The target is a carrier domain-containing protein from Bacteroidota, possibly a single domain of it.

Target sequence: MDILNLIYESIDEINLDLESGKQIEKREDAILFGANSNLDSMGLVNLITIVEQKIEDITGEFISIADERAMSMEYNPFSDVSSLKKHVEMLLDENKN

Starting antibody Fv, numbered sequentially along each chain: VH: QVQLVQSGAEVKKPGSSVKVSCKASGYTSTDYATHWVRQAPGQGLEWMGWIAPAEDTAQYNEKFKGRVTITADKSTSTAYMELSSLRSEDTAVYYCARRYRGRMYWGQGTTVTVSS VL: DIQMTQSPSSLSASVGDRVTITCKASQNIDGYLAWYQQKPGKAPKSLISSKNILASGVPSRFSGSGSGTDFTLTISSLQPEDFATYFCQQHRNNPRTFGQGTKVEIK

The two are predicted to dock like this:
């Protein structure tokens, strides 16, 4: 499963509701959360929900991406696309074991 | 338009096996997980398991104790559920279902009747 | 396994009535609960896909609420086509589990 492409597809869905100057770029260093992000907190929740749904569609497994563990991690897994990708990969590896 | 079409109704004797097919159309569905759910007459819904062809994985409800096998043929976009050692209490409508863009799409159901 | 308990098992109502159906999970499912409508002889149909979000094309008289363990499906003004059986389903954990169903009948 191509996690990066799955995140990019999720960004495409979010971008449908955003103005052209506010759209999120499809690249690994694209900012998702923080002072320089075009997403507010509701936009981030929507993106995460779409990613969770796409993973379940393909794998049959549900993973909770924005759970309490994610909120207590030493780094912010939602800061950019690369961080989100790594977090999703970690969660998927845990479910297989 | 997403559509799941299942094989036709079957009448089986106790101790035999049944294999139900579920063909998907209207999207590229070979990578999507397919769930199997059954409903005995006048009863609720019971999840039997799923197959995820993209991950080459399947998971089963332990209630069926290895009697169920779920497989998929990616080339035909078809999933299969086989239930062995049939008992009269296995009489039910068997559904396949897939989540797609957050919505569950269901096949039309396959009635399996187990009687001597 | 997560047990899902629906209430009531059945109810009688008239067109125009407000109908409320509840679903209780045996443990926290973080809002990952779906609602389905099933008419006799037909496959179930999605009403709410997750997190109280209406599935595409579902009339706005349907709404979901709740998170954690206690969930509610509300039909604000019952229509003739709404007489059916309704099921909740958690998709937080495997095995996926359904409530036993609530049959909504014409009074």
């Amino acid at each position: 499963m191509d996690i990066l492409n799955l995140i990019y597809e999720s960004i495409d869905e979010i971008n449908l509701d955003l103005e052209s100057g506010k759209q999120i770029e499809k690249r690994e260093d694209a900012i998702l959360f923080g002072a320089n992000s075009n997403l507010d907190s509701m936009g981030l929740v929507n993106l995460i929900t779409i990613v969770e749904q796409k993973i379940e569609d393909i794998t049959g497994e549900f993973i909770s991406i924005a759970d309490e563990r994610a909120m207590s991690m030493e780094y912010n897994p939602f800061s950019d696309v690369s961080s989100l990708k790594k977090h999703v990969e970690m969660l998927l590896d845990e479910n297989k074991n | 338009q997403v559509q799941l079409v299942q094989s036709g109704a079957e009448v089986k004797k106790p101790g035999s096996s049944v294999k139900v097919s579920c063909k998907a159309s209207g999207y590229t569905s070979t990578d999507y997980a397919t769930h199997w759910v059954r409903q005995a007459p006048g009863q609720g819904l019971e999840w039997m398991g799923w197959i995820a062809p993209a991950e080459d994985t399947a998971q089963y409800n332990e209630k069926f104790k290895g009697r169920v096998t779920i497989t998929a043929d990616k080339s035909t976009s078809t999933a299969y559920m086989e239930l062995s050692s049939l008992r009269s209490e296995d009489t039910a409508v068997y559904y396949c279902a897939r989540r797609y863009r957050g919505r569950m799409y269901w096949g039309q159901g396959t009635t399996v009747t187990v009687s001597s | 396994d997560i047990q899902m308990t629906q209430s009531p098992s059945s109810l009688s109502a008239s067109v125009g009535d407000r109908v409320t159906i509840t679903c209780k999970a045996s443990q926290n499912i973080d809002g990952y609960l779906a609602w389905y409508q099933q008419k006799p002889g037909k496959a179930p149909k999605s009403l709410i896909s997750s997190k109280n979000i209406l599935a595409s094309g579902v009339p706005s008289r349907f709404s979901g609420s709740g998170s954690g363990t206690d969930f509610t499906l509300t039909i604000s003004s019952l229509q003739p086509e709404d007489f059916a059986t309704y099921f909740c389903q958690q998709h937080r954990n495997n095995p996926r589990t359904f409530g036993q169903g609530t049959k909504v009948e014409i009074k």

All structures and effects are computed rather than measured, each effect reflecting how a structure prediction model rates the interface.

The first mutant has glutamate in place of VH Arg101 and threonine in place of VL Ile53, and the modelled interface deteriorates. In the starting design, Arg101 forms a salt bridge with target Glu13 and a backbone hydrogen bond to target Asp57, while Ile53 has no consistent contact. The mutant cannot be placed reliably, but repulsion between the new glutamate and these acids is a plausible cause. The starting design remains the parent.

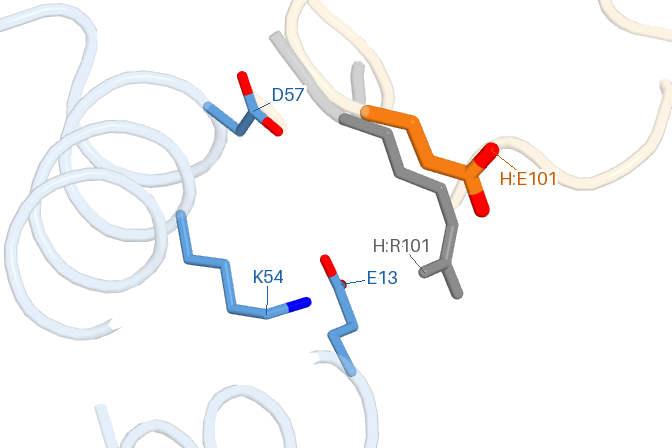
Glutamate in place of VH Arg101, with the old side chain gray, the new one orange, and target Glu13, Lys54 and Asp57 blue. In every panel, a dashed line is a polar contact in that particular model; the text goes by what most predictions agree on, which may be fewer bonds.

With threonine in place of VH Arg99 and tryptophan in place of VL Tyr32, the modelled interface improves. Arg99 forms salt bridges with target Glu56 and Asp57, whereas the short, neutral threonine hydrogen-bonds to Asp57. Tryptophan lies against target Glu52 and Phe62 as tyrosine does, but lacks its hydrogen bond to Glu52. Elsewhere, VL Lys51 gains a salt bridge with Glu52, and VH Tyr32 meets target Ile58. Either edit could be responsible, and both pass into the new parent.

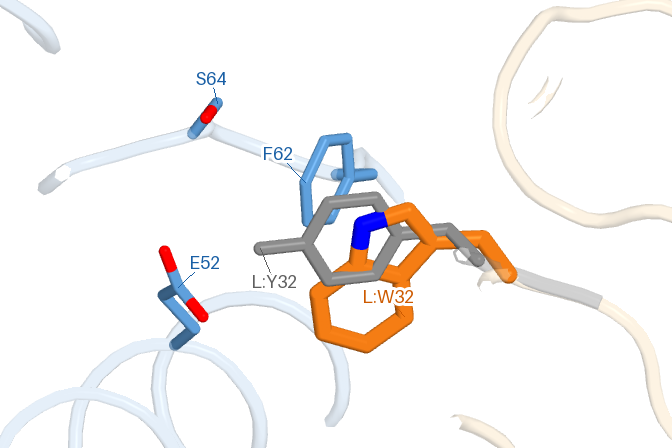
Tryptophan in place of VL Tyr32, with target Glu52, Phe62 and Ser64.

Histidine in place of VH Tyr32, together with isoleucine in place of VH Thr99, is predicted to be severely damaging. The parent's tyrosine rests on target Ile58 and its threonine hydrogen-bonds to target Asp57. Histidine offers a smaller, more polar ring, and isoleucine has no hydroxyl to donate that bond. Both contacts may suffer, although the mutant yields no dependable arrangement to inspect.

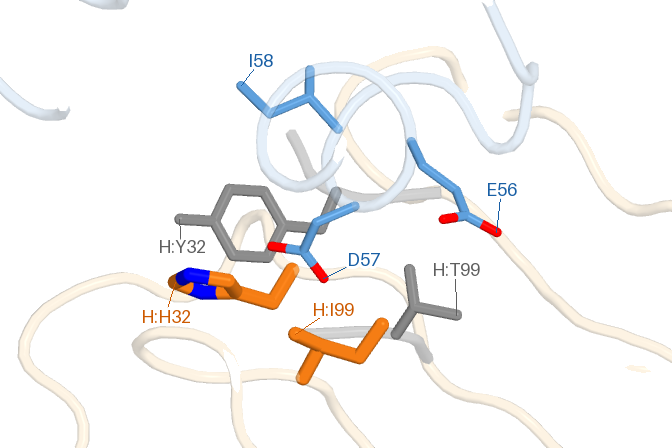
Histidine in place of VH Tyr32 and isoleucine in place of VH Thr99, with target Glu56, Asp57 and Ile58.

Glutamine in place of VH Ala52 and tyrosine in place of VH Arg101 are predicted to be tolerated, leaving the interface about as good as before. Glutamine preserves the contact with target Thr59. Tyrosine gives up the salt bridge but lies against target Glu13, Ile50 and Lys54, hydrogen-bonds to Lys54 and retains the backbone bond to target Asp57. This broader contact may offset the lost charge pair. The parent is unchanged.

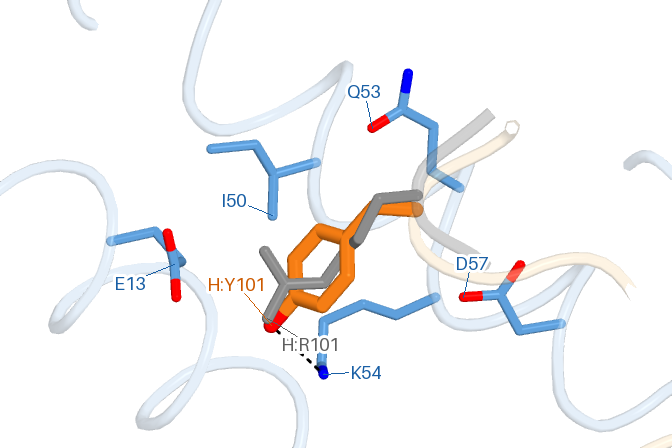
Tyrosine in place of VH Arg101, with target Glu13, Ile50, Gln53, Lys54 and Asp57.

The next mutant carries phenylalanine in place of both VH Tyr32 and VL Ser50, and its modelled interface deteriorates. The VH ring still meets target Ile58 without its hydroxyl. In VL, a serine that only grazes target Gln53 gives way to a bulky ring against target Thr49. The Fv shifts, and VL Lys51 loses its salt bridge with target Glu52. The added bulk may drive the shift, but the edits are not tested apart.

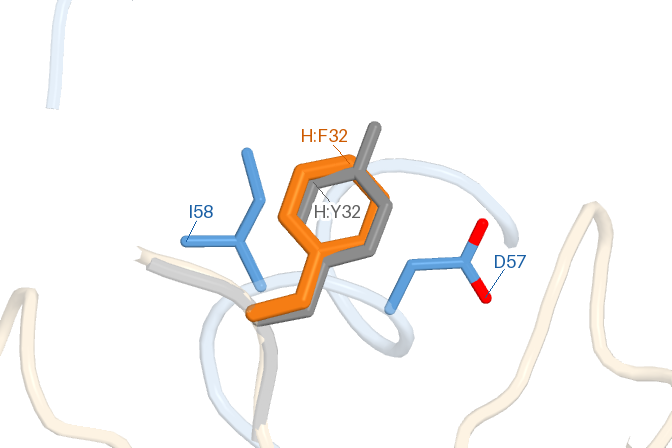
Phenylalanine in place of VH Tyr32, with target Asp57 and Ile58.

Combining phenylalanine in place of VH Tyr100 with leucine in place of VL Asn94 is predicted to be damaging. Position 100 loses its backbone hydrogen bond to target Asp57. Leucine settles against target Gly60, which asparagine only brushes, and the Fv moves: VH Trp50 trades target Glu61 for Glu56, VH Tyr32 leaves target Ile58, and VH Ala52 leaves target Thr59. The new packing apparently fails to repay these losses.

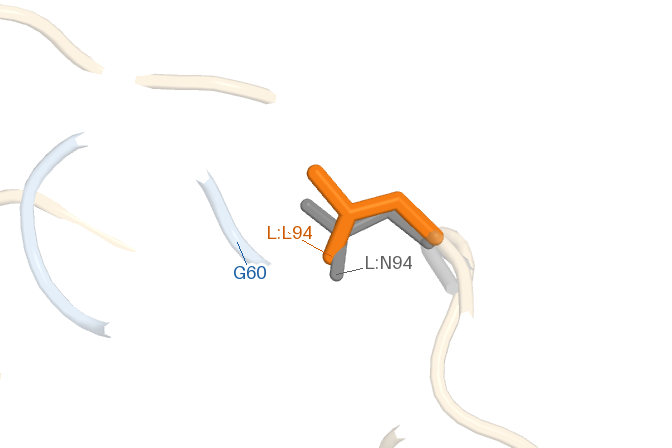
Leucine in place of VL Asn94 near target Gly60, with the parent superimposed on the mutant's pose.

When glutamate in place of VH Arg101 is the only edit, the modelled interface deteriorates. The backbone hydrogen bond to target Asp57 survives, but both the packing and the salt bridge with target Glu13 disappear. Since neutral tyrosine is tolerated here in a double mutant, positive charge seems dispensable. More likely, glutamate offers no compensating contact and brings a negative charge to an already acidic site.

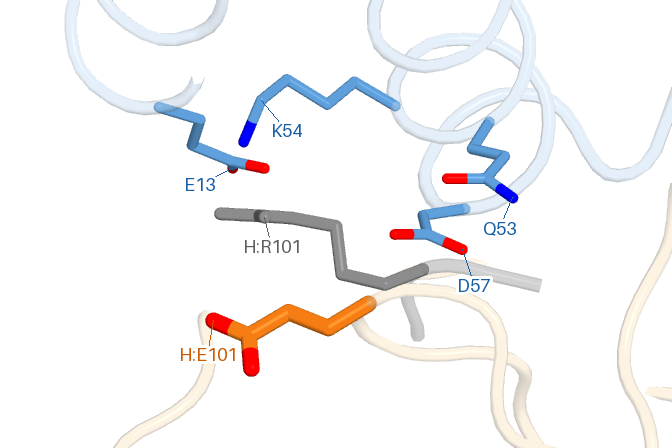
Glutamate in place of VH Arg101, with target Glu13, Gln53, Lys54 and Asp57.

Another mutant has serine in place of VH Ala33, tyrosine in place of VH Thr99, arginine in place of VL Ser50 and asparagine in place of VL Arg92. The modelled interface deteriorates sharply. In the parent, the Ala33 backbone and Thr99 both hydrogen-bond to target Asp57, Ser50 skims target Gln53, and Arg92 rests on target Phe62. Tyrosine might crowd Asp57 and asparagine might fall short of Phe62, but with no reliable placement the cause stays unresolved.

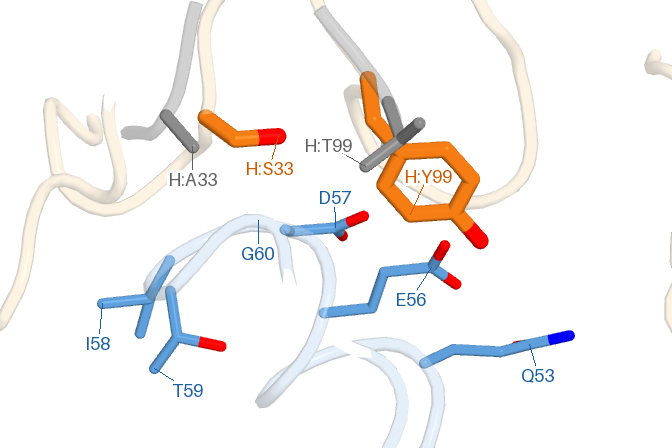
Serine in place of VH Ala33 and tyrosine in place of VH Thr99, superimposed on the parent's pose, with target Gln53 and Glu56 through Gly60.

Glycine in place of VH Arg101 and tyrosine in place of VL Arg96 are together predicted to be highly damaging. Each edit removes the partner of a target acid: Arg101 pairs with Glu13, while Arg96 pairs with Glu56 and also hydrogen-bonds to the backbone of target Gly60. Glycine may loosen the loop as well. The mutant finds no well-defined position on the target, consistent with the loss of these anchors.

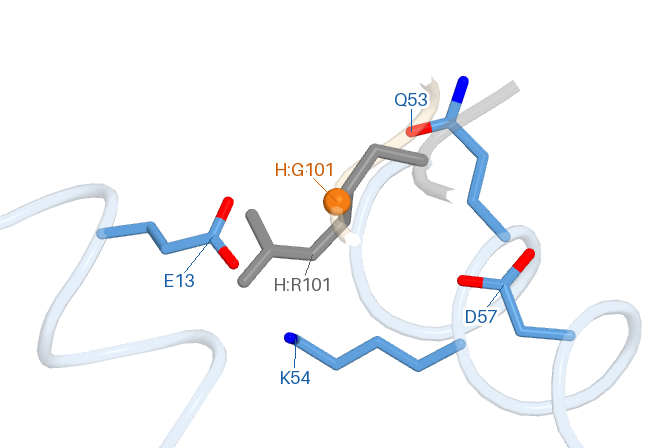
Glycine in place of VH Arg101, with target Glu13, Gln53, Lys54 and Asp57.

Threonine in place of VH Ala58 and aspartate in place of VH Tyr100 are together predicted to be advantageous. Their own contacts do not explain this. Position 58 has no lasting contact before or after, and position 100 exchanges a backbone hydrogen bond to target Asp57 for a nearby like charge, normally a liability. The benefit may be indirect, since VH Trp50 gains a hydrogen bond to the target Gly60 backbone, VH Arg101 meets target Lys54, and VL Trp32 meets target Gln53. This mutant becomes the parent.

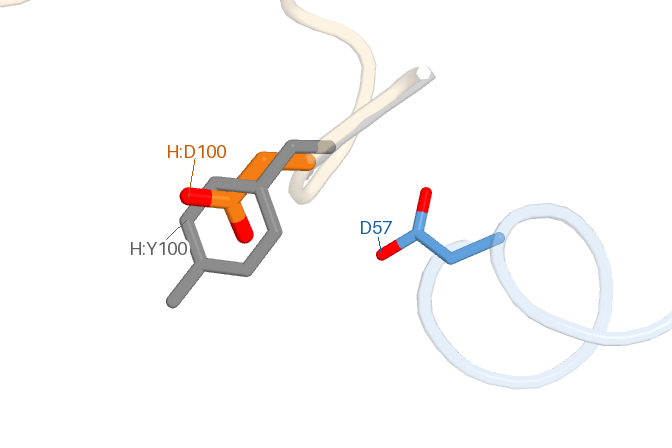
Aspartate in place of VH Tyr100, with target Asp57.

With threonine in place of VL Ile53 as the sole edit, the modelled interface improves. Neither side chain consistently touches the target, yet VH Ala33 gains a backbone-to-backbone hydrogen bond with target Ile58, and VH Arg101 adds packing and a backbone bond to target Gln53. A subtle resettling of the loops is one possible explanation. The edit is carried forward, and it suggests that the first mutant's loss stems from the accompanying glutamate.

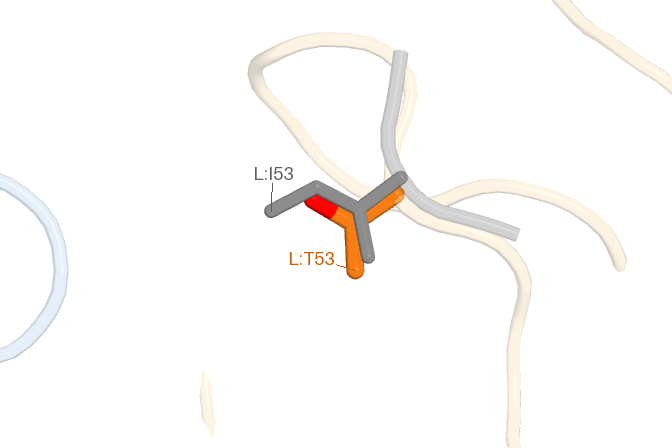
Threonine in place of VL Ile53, with no target residue near enough to be drawn.

Asparagine in place of VL Trp32, paired with aspartate in place of VL Ser50, is predicted to be strongly damaging. The parent's tryptophan covers target Glu52, Gln53 and Phe62, and its serine now hydrogen-bonds to Gln53. Neither replacement holds a contact, and the Fv docks differently. In this parent, losing the broad ring while adding an acid near an acidic helix may destabilize the original orientation.

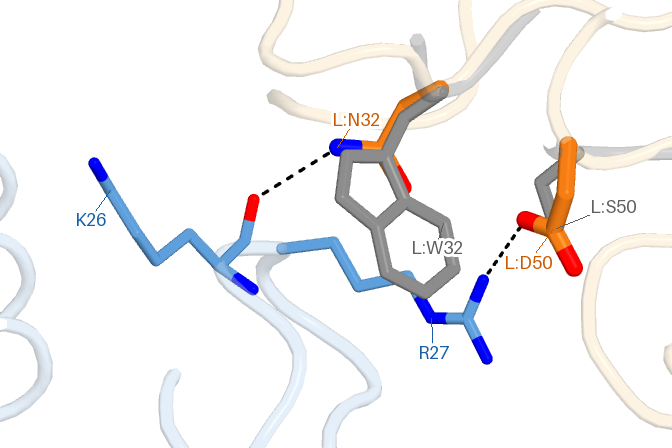
Asparagine in place of VL Trp32 and aspartate in place of VL Ser50, with target Lys26 and Arg27 and the parent superimposed on the mutant's pose.

For the mutant with arginine in place of VH Thr99 and leucine in place of VL Arg96, the modelled interface deteriorates greatly. Leucine keeps neither the salt bridge with target Glu56 nor the bond to target Gly60. In a different binding orientation, the restored VH arginine pairs with Glu56 and contacts target Gln53 and Phe62, replacing threonine's bond to target Asp57. A salt bridge to Glu56 from another position thus seems an inadequate substitute for the parent's arrangement.

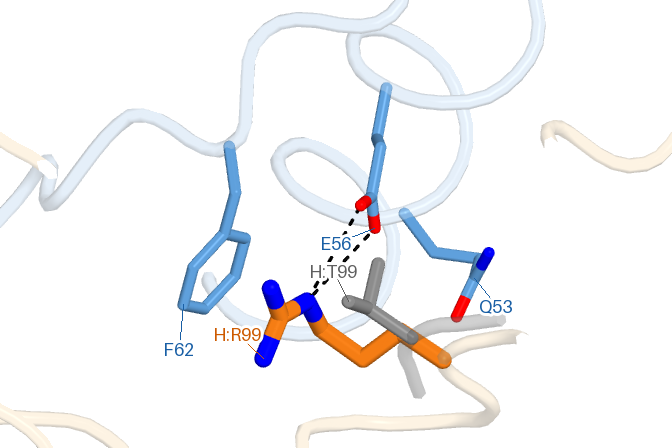
Arginine in place of VH Thr99, with target Gln53, Glu56 and Phe62 and the parent superimposed on the mutant's pose.

Serine in place of VH Ala33 and arginine in place of the framework residue VL Ser49 are predicted to be severely damaging. The local contacts look attractive: arginine adds salt bridges with target Glu56 and Asp57 and engages target Gln53, which Ser49 hardly reaches, while Ser33 adds a hydrogen bond to the Asp57 backbone. However, position 33 loses its backbone bond with target Ile58, and VH Trp50 loses its bond to target Gly60 and its packing on target Glu61. The fit along this stretch may matter more than extra charge pairs.

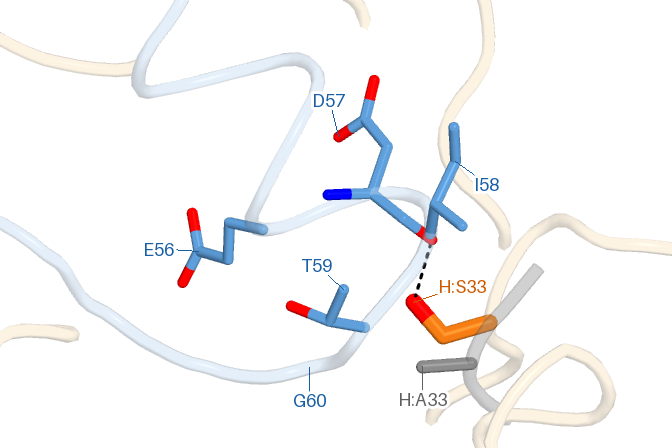
Serine in place of VH Ala33, with target Glu56 through Gly60.

Tyrosine in place of both VH Asp100 and VL Trp32 restores two starting residues, and the modelled interface deteriorates. Tyr100 removes the like charge beside target Asp57 and regains its backbone bond. The smaller VL ring, however, keeps target Phe62 while releasing Glu52 and Gln53. VH Ala33 also loses its bond with target Ile58, and VH Arg101 its packing on target Glu13 and backbone bond to Gln53. These scattered losses appear to outweigh the electrostatic relief.

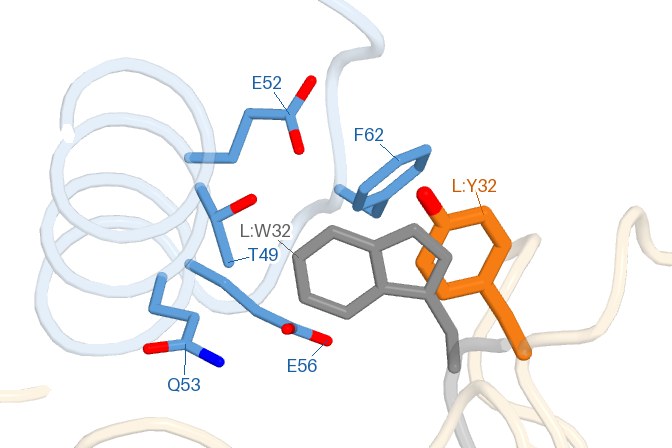
Tyrosine in place of VL Trp32, with target Thr49, Glu52, Gln53, Glu56 and Phe62.

A further mutant combines isoleucine in place of VH Thr34, aspartate in place of VH Thr57, asparagine in place of VL Trp32 and aspartate in place of VL Ser50. The modelled interface improves, although the VL pair alone is predicted to be strongly damaging. Here Asn32 stays against target Phe62 and Asp50 keeps the hydrogen bond to target Gln53. Neither edited VH position holds a contact before or after, and VH Trp50 and Glu55 lose packing on target Thr59, as does VH Arg101 on target Glu13, so the contacts do not explain the gain. One or both VH edits change how the VL pair behaves, perhaps through loop shape. All four are kept.

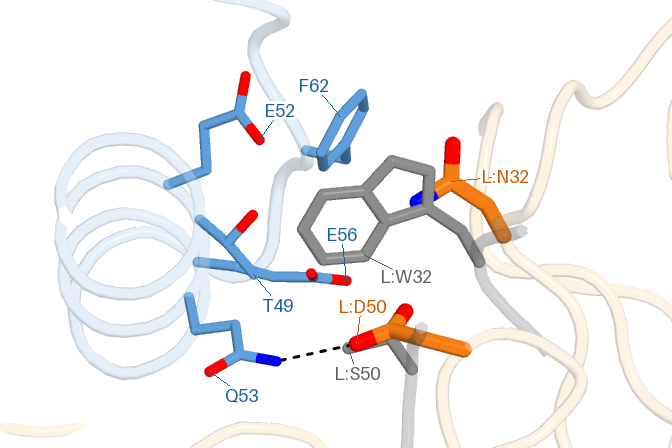
Asparagine in place of VL Trp32 and aspartate in place of VL Ser50, with target Thr49, Glu52, Gln53, Glu56 and Phe62.

Proline in place of VH Ala33, asparagine in place of VH Thr99, serine in place of VH Gly102 and asparagine in place of VL Arg96 are jointly predicted to be highly damaging. The parent's bonds from these positions to target Glu56, Asp57 and Gly60 vanish. The Fv relocates, with Pro33 and Asn99 at target Asp29, Ser102 bonded to target Glu25, and Asn96 unengaged. Proline's missing backbone NH and the lost arginine may both contribute. The parent is retained.

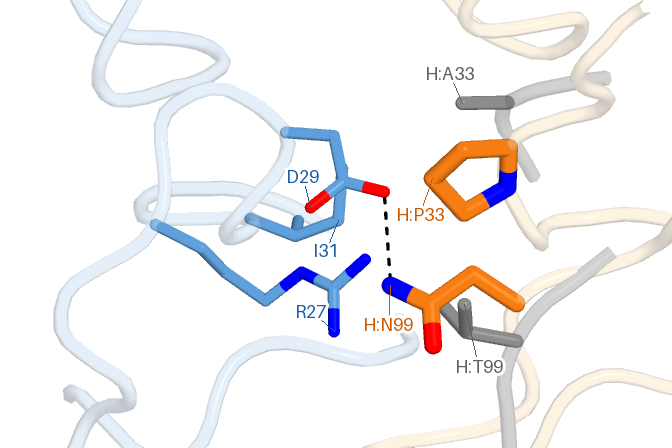
Proline in place of VH Ala33 and asparagine in place of VH Thr99, with target Arg27, Asp29 and Ile31 and the parent superimposed on the mutant's pose.

The best design overall carries VH Ile34, Asp57, Thr58, Thr99 and Asp100, together with VL Asn32, Asp50 and Thr53. Its interface is confidently modelled and is predicted to be far better than that of the starting Fv.

Final sequence: VH: QVQLVQSGAEVKKPGSSVKVSCKASGYTSTDYAIHWVRQAPGQGLEWMGWIAPAEDDTQYNEKFKGRVTITADKSTSTAYMELSSLRSEDTAVYYCARTDRGRMYWGQGTTVTVSS VL: DIQMTQSPSSLSASVGDRVTITCKASQNIDGNLAWYQQKPGKAPKSLISDKNTLASGVPSRFSGSGSGTDFTLTISSLQPEDFATYFCQQHRNNPRTFGQGTKVEIK

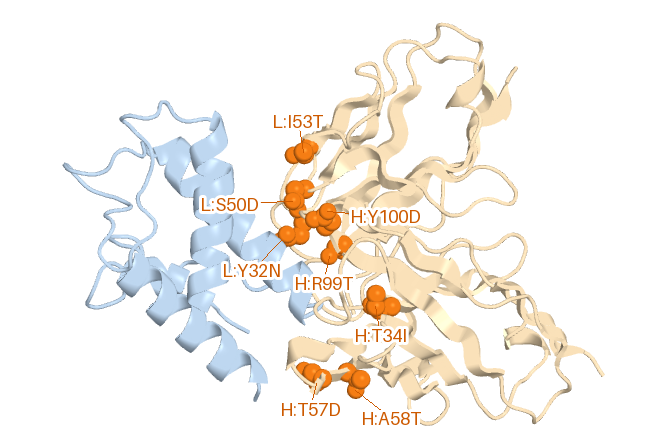
The whole final complex, with the target pale blue, the Fv pale orange and the side chains that differ from the start as orange spheres.

The predictions favor a binder that grips the acidic helix end at target Glu56 and Asp57 and the adjoining loop from Gly60 to Phe62. Target Asp57 is best served by the backbone of VH Ala33 and a small hydroxyl-bearing side chain, threonine, at VH 99, with VH Tyr32 alongside. Target Glu56 is met by VL His91 and VL Arg96, and that arginine joins VH Trp50 in bonding to the Gly60 backbone. VH 101 suits a large side chain, arginine or apparently tyrosine, that spans target Glu13, Ile50 and Lys54. VL Arg92 and VL 32 cover target Phe62, while a small polar residue at VL 50 bonds to target Gln53. Asparagine and aspartate are favored at those last two VL positions only in the company of VH Ile34 and Asp57.

The predictions disfavor glutamate at VH 101. They also disfavor every mutant that replaces VL Arg96, VH Ala33 or VH Thr99, or that puts a bulky residue at VL 49 or 50, although none of those edits is tested alone. Extra salt bridges are no guarantee of a better modelled interface, whereas edits away from the contact surface, such as threonine at VL 53, can improve it.